Reshaping a nanobody against a YdhG-like protein

The target is a YdhG-like domain-containing protein from the Terrabacteria group, and the sequence used here may be just one domain of it.

Target sequence: METFEEFLETIENPDHREQTKKVLDWVSESYPELGQRIGWNQPMFTHHGTFILAFSTSKKHLAVSPEKAGIDYFADEIRKAGHDHSKMLVRFPWGKPVDYELLGKMIEFNIKDKAECTTFWRK

The binder is a nanobody of 117 residues, starting from this sequence: QLQLVESGGGLVQAGGSLRLSCTASGSAYRQGWFRQGPGKEREFVAVIVLDVGRTYYVDSVKGRFTISRDNAKNTLYLQMNSLKSEDTAVYYCAAFEITRGGPSKYWGKGTRVTVSS

Folding the sequences together gives this model.
Amino acid sequence: METFEEFLETIENPDHREQTKKVLDWVSESYPELGQRIGWNQPMFTHHGTFILAFSTSKKHLAVSPEKAGIDYFADEIRKAGHDHSKMLVRFPWGKPVDYELLGKMIEFNIKDKAECTTFWRK
Amino acid sequence: QLQLVESGGGLVQAGGSLRLSCTASGSAYRQGWFRQGPGKEREFVAVIVLDVGRTYYVDSVKGRFTISRDNAKNTLYLQMNSLKSEDTAVYYCAAFEITRGGPSKYWGKGTRVTVSS
């Protein structure tokens, strides 16, 4: 798998595919400074060679990862918004709105916090 | 609903400078400049994030262009120095906002910059 389009083709449910495409397109258009790649068969956004944000899907949700540090930093906001999450992921159930404000905040946090990062992942 | 009006374009000699302005009817969390050269797709030039002041530039303009904002006037600027013929384009102001209805993107009508050699 090499492209975001190939990732989208793996999503069986057409409504899930369309919503995922809208979110990926929104990040691409709103954050043109970010690079794009596929890692672990998932769409990833990067900045100067470091990981910023990744998306994955299941039958139940669209998931986003800003690394553990991003989850930890926004833990109170994630809880207050009522989002399901783990150590590494925030989950947006299909049929419910995606929290674009949170996505933007996670992207900006990682760009700033990783400004001096020389590796793909945080150490 | 957000209105963006660009100004400051014109004809300039290579090596010269121009300052573009974009007056907005309100604030947005990210504002930026894009450009479209003859026969080309619209491309990213520079962005500023209003709350933190973070800026980012496409590599071809780094060190020559500076994006800034006057929050009191709701005005975005692009200072363009050391202009080159490849900077010839229509320059568009853009604003990115997230409301309760979801994300929105707004464009100005553009201002033309021509760099002669």
């Amino acid at each position: 798998m090499e492209t975001f389009e190939e990732f989208l083709e793996t999503i069986e449910n057409p409504d899930h595919r369309e919503q995922t495409k809208k979110v990926l397109d929104w990040v691409s258009e709103s954050y043109p400074e970010l690079g794009q790649r596929i890692g672990w068969n998932q769409p990833m956004f990067t900045h100067h060679g470091t990981f910023i944000l990744a998306f994955s899907t299941s039958k139940k949700h669209l998931a986003v990862s800003p690394e553990k540090a991003g989850i930890d930093y926004f833990a109170d906001e994630i809880r207050k918004a009522g989002h399901d999450h783990s150590k590494m992921l925030v989950r947006f159930p299909w049929g419910k709105p995606v929290d674009y404000e949170l996505l933007g905040k996670m992207i900006e946090f990682n760009i700033k916090d990783k400004a001096e990062c020389t590796t793909f992942w945080r150490k | 609903q957000l209105q963006l009006v660009e100004s400051g374009g014109g004809l300039v000699q290579a090596g010269g400078s121009l300052r573009l302005s974009c007056t907005a009817s309100g604030s947005a969390y990210r504002q930026g400049w894009f450009r479209q050269g003859p026969g080309k797709e619209r491309e990213f030039v520079a962005v500023i994030v209003l709350d933190v002041g973070r800026t980012y530039y496409v590599d071809s303009v780094k060190g020559r262009f500076t994006i800034s904002r006057d929050n009191a006037k709701n005005t975005l600027y692009l200072q363009m120095n050391s202009l080159k013929s490849e900077d010839t384009a229509v320059y568009y102001c853009a604003a990115f906002e997230i409301t309760r209805g979801g994300p929105s993107k707004y464009w100005g009508k553009g201002t033309r910059v021509t760099v002669s050699s």

The site on the target combines helix residues W26, E29, S30, Y100, E108 and I111 with strand residue H47 and loop residues Y31, P32, E33 and H48. Numbering runs sequentially along each chain, without an antibody scheme. All structures and binding effects here come from computation, with nothing measured. Each candidate is built from the working design, the best one so far, and compared with it.

Does the candidate with R54->K, Y56->Q and I98->E outperform the starting design? No, it is predicted to underperform. Originally, binder R54 forms salt bridges with target E33 and E108, Y56 rests on target E33, and I98 lies against target W26, Y100 and E101. The candidate cannot be placed reliably. A charge beside those aromatic rings may be costly, but the three effects cannot be separated.

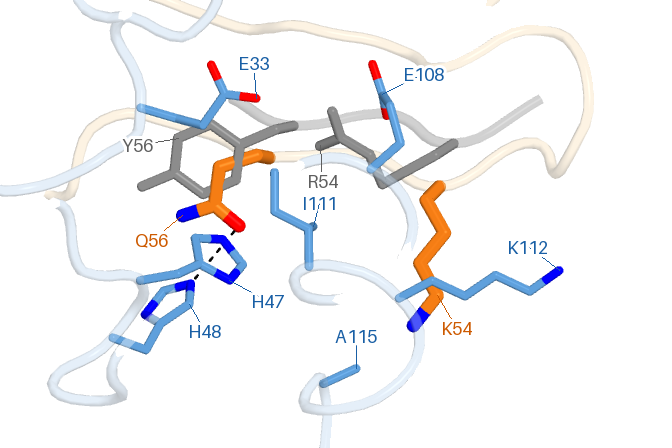
R54->K and Y56->Q near target E33, E108 and I111, with old side chains in gray, new ones in orange and target residues in blue. Dashes in these pictures mark polar contacts in a single prediction; the text goes by what most predictions agree on, which may be fewer bonds.

With R30->H, R54->S and P103->A, is the nanobody a tighter or a looser binder? Looser, by prediction. Both binder arginines pair with target E33 and E108, while P103 touches target W26 and Y100. No dependable pose emerges, plausibly because the acidic patch loses both positive partners.

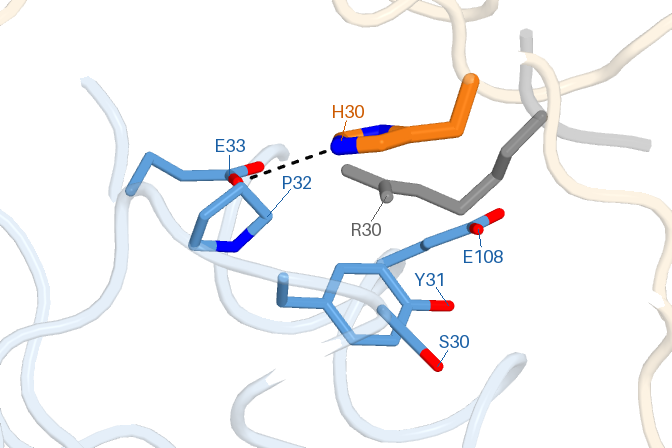
R30->H near target S30, Y31, E33 and E108.

Can P103->A alone out-bind the working design? No, the prediction is roughly a tie. Alanine meets target W26 and Y100 as proline does, so a small nonpolar side chain seems sufficient. The starting design stays.

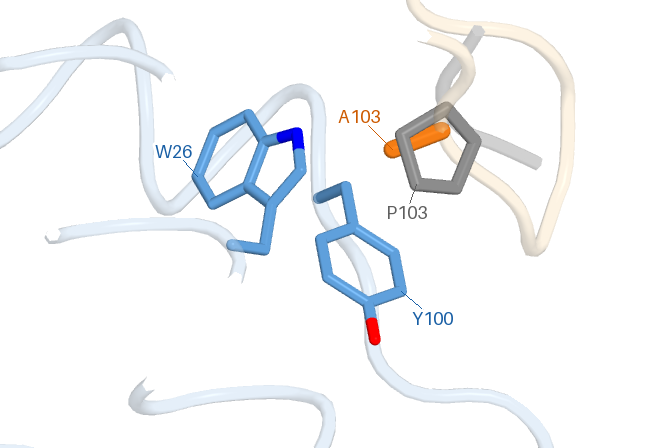
P103->A beside target W26 and Y100.

Is binding worse or better with R54->A, G102->Y and P103->A? Far better in the model, and this becomes the working design. Binder A54 gives up the arginine's salt bridges, Y102 grazes target V98 and Y100 where glycine had no steady contact, and A103 still meets target W26 and Y100. The pose shifts, bringing binder Y29 against target Y31, and binder F96 and K105 against target E29. Since P103->A alone is neutral, the gain probably involves one or both of the other substitutions.

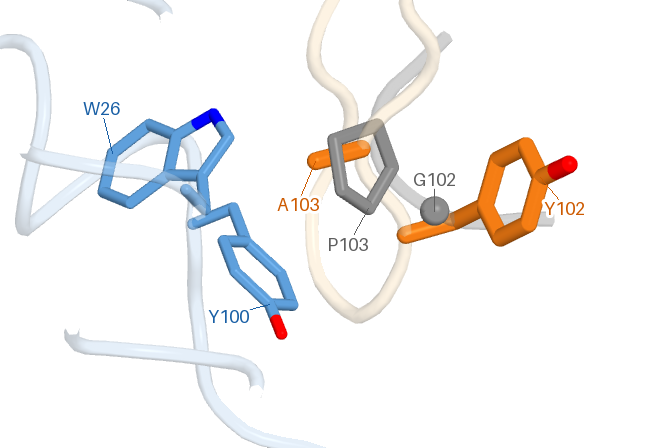
P103->A and G102->Y with target W26 and Y100.

Do F96->Y, I98->A and A103->G make this a weaker binder? Yes, it is predicted to be far weaker. Binder F96 covers target E29 and S30, while I98 and A103 share target W26 and Y100. The candidate has no reliable pose, and trimming two side chains may leave too little nonpolar surface against those rings.

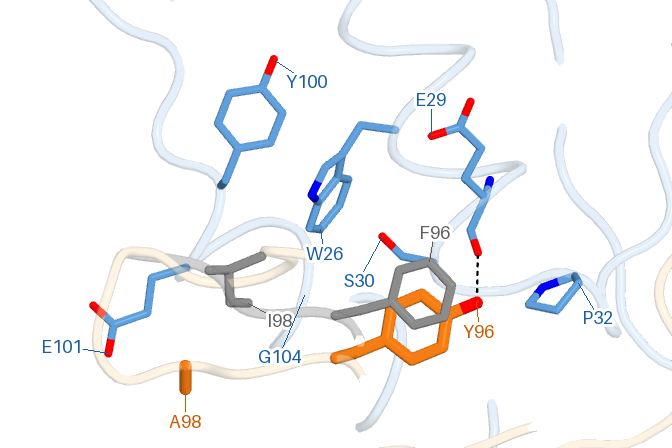
F96->Y and I98->A near target W26, E29, S30 and Y100.

Does a candidate carrying Y29->W, Y56->R and Y102->K outperform the working design? No, its computed binding is much worse. Binder Y29 hydrogen-bonds to target Y31, Y56 lies across target E33, H47 and I111, and Y102 makes only glancing contact. With all three replaced, the placement is uncertain and no single cause stands out.

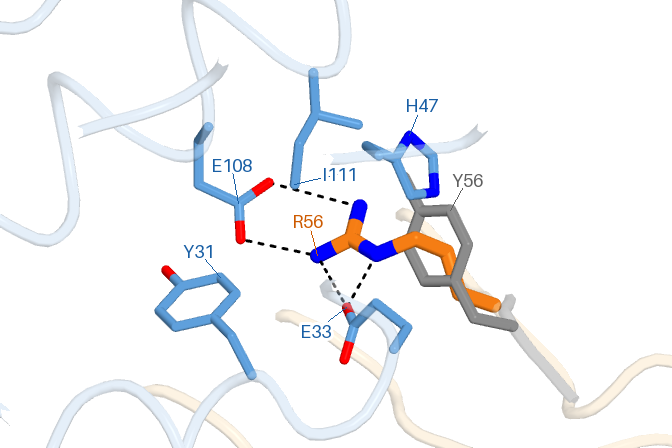
Y56->R near target E33, H47 and I111.

Is the K105->R candidate a tighter or a looser binder? Looser, according to the model. Lysine and arginine both lean on target E29 and form a salt bridge with it, so the contacts do not explain the difference.

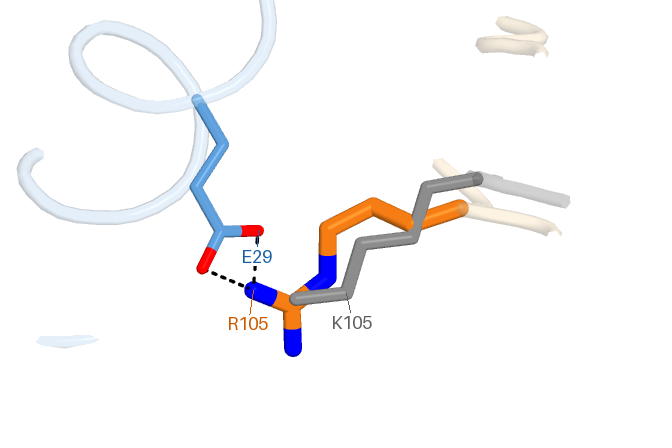
K105->R beside target E29.

Can V49->T, F96->I and G101->D together beat the working design? No, they are predicted to fall far short. Binder V49 brushes target E108, F96 lies on target E29 and S30, and G101 shares a backbone hydrogen bond with target V98. The candidate finds no convincing pose. Losing a flat ring or a flexible glycine could each contribute.

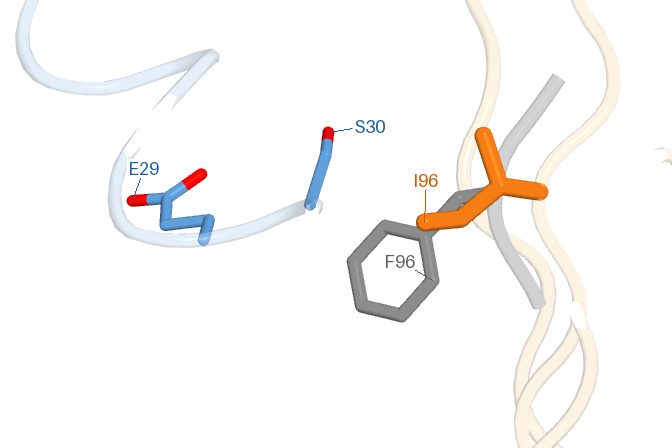
F96->I beside target E29 and S30.

Is binding worse or better with R30->P, Y56->F and I98->Y? Far worse, by prediction, with no trustworthy pose. Proline cannot reproduce binder R30's salt bridges or its hydrogen bond to the backbone of target S30. That is one plausible cost, though binder position 56 also loses a hydroxyl and position 98 gains bulk near target W26.

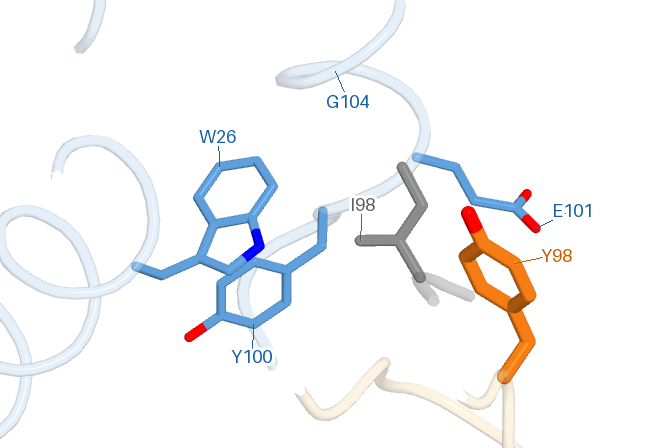
I98->Y near target W26, Y100 and E101, with the candidate laid onto the earlier design's pose.

Does Y29->F weaken the binder? Yes, predicted binding is far weaker. Phenylalanine still touches target Y31 but cannot make tyrosine's hydrogen bond to it. Only the hydroxyl is removed, which suggests that this polar group matters a great deal.

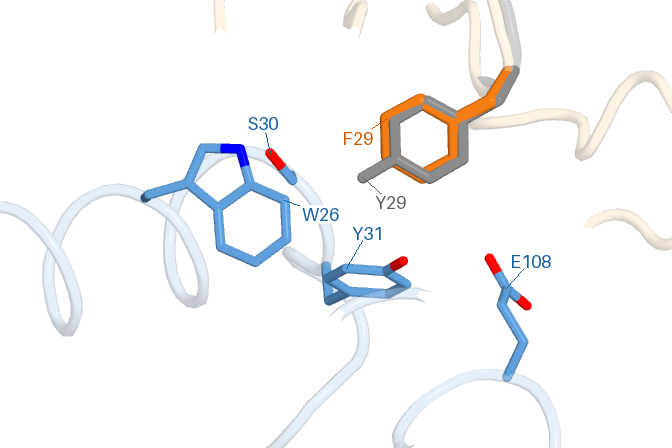
Y29->F among target W26, S30, Y31 and E108.

Does the combination of Y29->D, F96->Y and G101->Y outperform the working design? No, it underperforms in the model. Binder D29 loses steady contact with the target, and Y101 trades the backbone bond to target V98 for contact with target P97. Binder Y96 keeps its packing and, like K105, gains a hydrogen bond to the backbone of target E29. These gains apparently do not cover the losses.

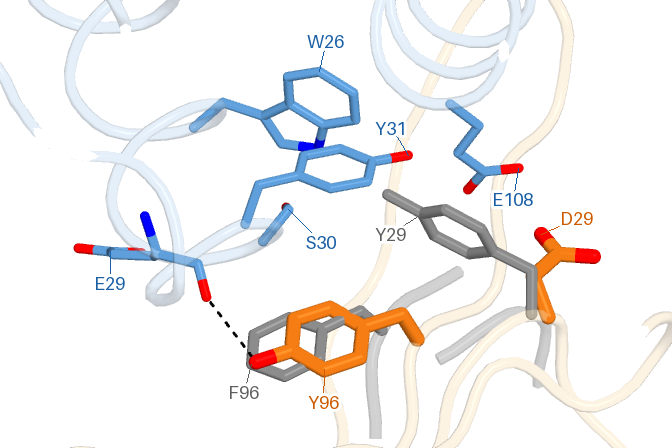
F96->Y and Y29->D near target E29, S30, Y31 and E108.

Does I98->E alone give a tighter or a looser binder? A far looser one, as computed. Isoleucine nestles against target W26, Y100 and E101, whereas the glutamate candidate cannot be placed with confidence. A negative charge probably suits neither the aromatic rings nor the neighbouring acid.

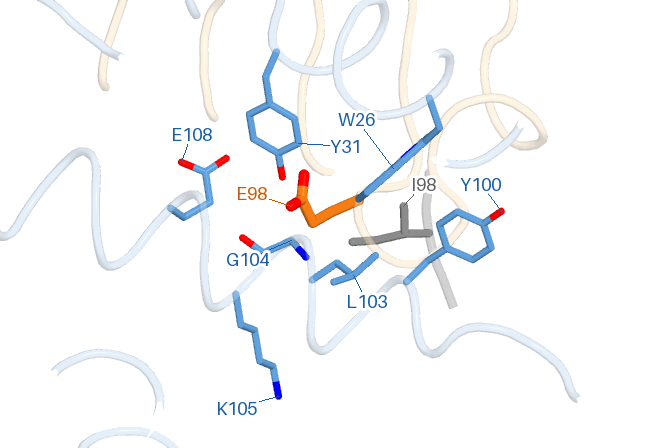
I98->E near target W26, Y31 and Y100, with the candidate laid onto the earlier design's pose.

Can the R100->H candidate out-bind the working design? No, it is expected to fall short. Binder R100 forms a salt bridge with target D99 and a hydrogen bond to the backbone of target A81. The shorter, mostly neutral histidine holds no steady contact, which may explain the decline. Elsewhere, binder Y29 switches from target Y31 to E108, and binder A103 leaves target Y100.

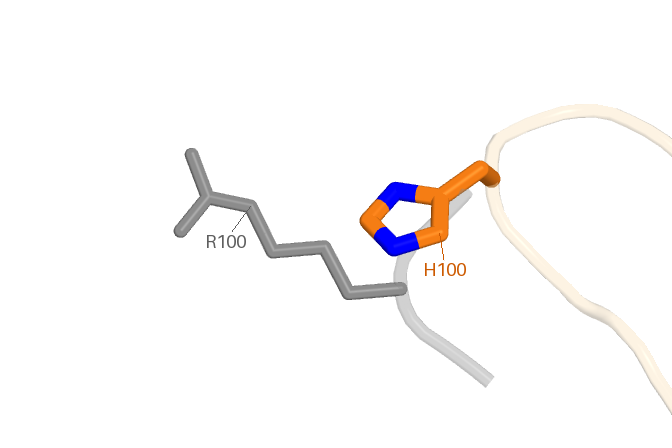
R100->H with the old binder laid onto the new pose and no target residue close enough to draw.

Is binding worse or better with V49->N, I98->N and T99->V? Predicted binding is much worse, and the pose is unresolved. Beforehand, binder V49 only skims target E108, and T99 shares a backbone hydrogen bond with target E101. Putting polar asparagine where I98 meets the target's rings is a likely cost, although it is not tested alone.

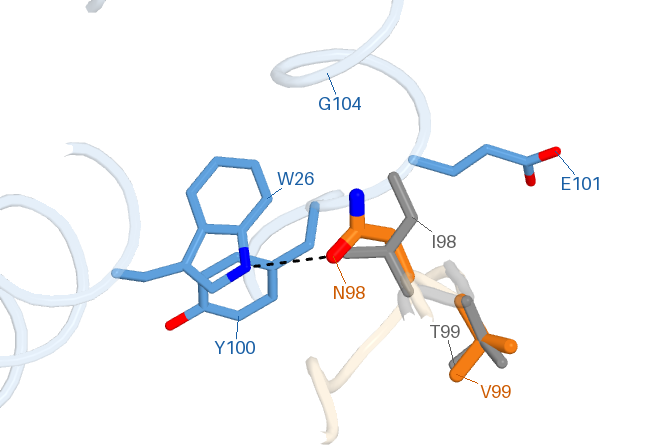
I98->N and T99->V near target W26, Y100 and E101.

Does T99->G make this a weaker binder? No, it is predicted to be far stronger, and it becomes the working design. Threonine's backbone bond to target E101 gives way to one from glycine to target W26, and the pose shifts. Binder F96 gains target P32, I98 gains target S30, and Y29 moves its hydrogen bond from target Y31 to E108, while binder R30 loses its salt bridge to that glutamate. Glycine's backbone freedom may let the loop settle into a better fit.

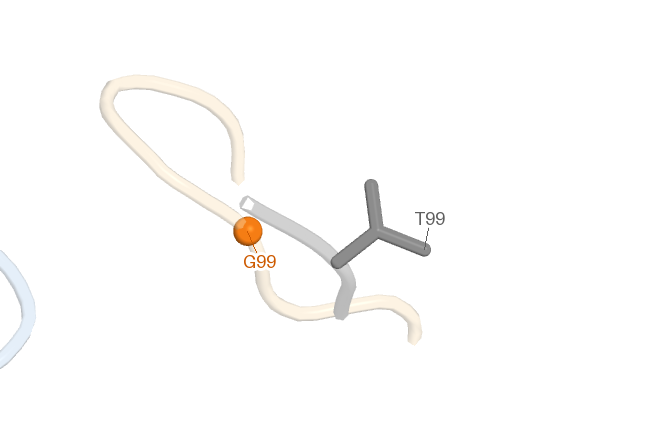
T99->G with the old binder laid onto the new pose and no target residue close enough to draw.

Does the V52->D candidate outperform the working design? No, the model has it underperforming. Valine has no steady target contact, while aspartate adds a salt bridge with target K112, and binder A103 picks up target S30. These added contacts do not explain the loss, and valine stays.

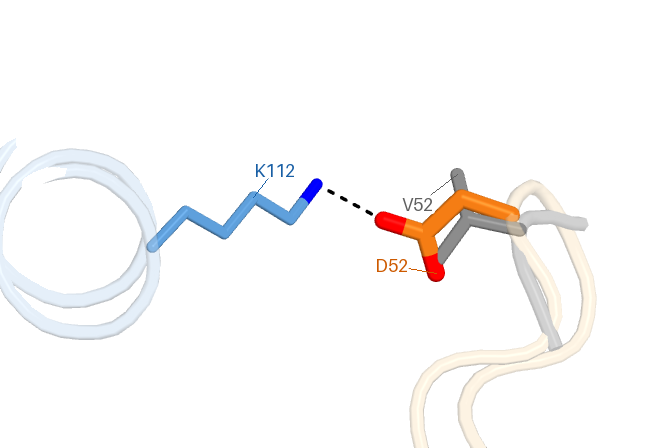
V52->D beside target K112.

The best design overall carries R54->A, T99->G, G102->Y and P103->A. It has a confidently modelled interface and is predicted to bind far better than the start.

Final sequence: QLQLVESGGGLVQAGGSLRLSCTASGSAYRQGWFRQGPGKEREFVAVIVLDVGATYYVDSVKGRFTISRDNAKNTLYLQMNSLKSEDTAVYYCAAFEIGRGYASKYWGKGTRVTVSS

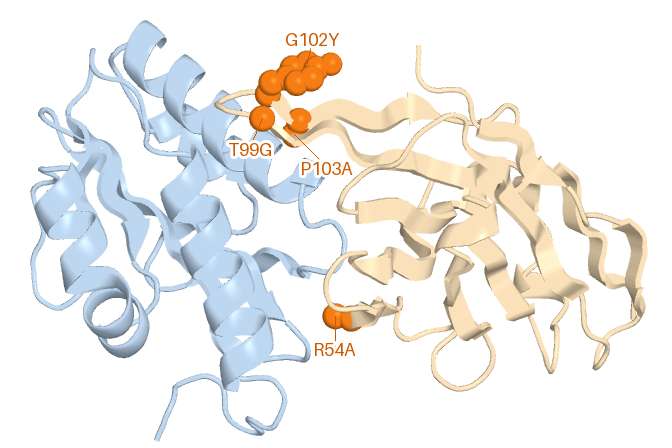
The whole final complex, with the target in pale blue, the binder in pale orange and side chains that differ from the start as orange spheres.

So what does this target want? The predictions favor a nonpolar isoleucine at binder position 98 against target W26, a flexible glycine at 99, and a tyrosine at 29 whose hydroxyl can find a partner, ultimately target E108. They also prefer lysine to arginine at binder position 105, facing target E29, and arginine to histidine at binder position 100. Each preference rests on a single substitution, though all but the glycine were tested before the last shift in pose.

The remaining interface has binder R30 paired with target E33, binder F34, F44 and F96 around target P32, and binder Y56 across target E33, H47 and I111. Support for these is less direct, since they change only in groups or not at all. Binder A54 and Y102 are favored as part of a combination, and position 103 accepts alanine about as well as proline.

The predictions argue against a negative charge at binder position 98, removing the hydroxyl at 29, or replacing several contacting side chains at once. They also give no automatic reward for a salt bridge: the candidate that adds one at binder position 52 does worse, while the best design does without those at 54.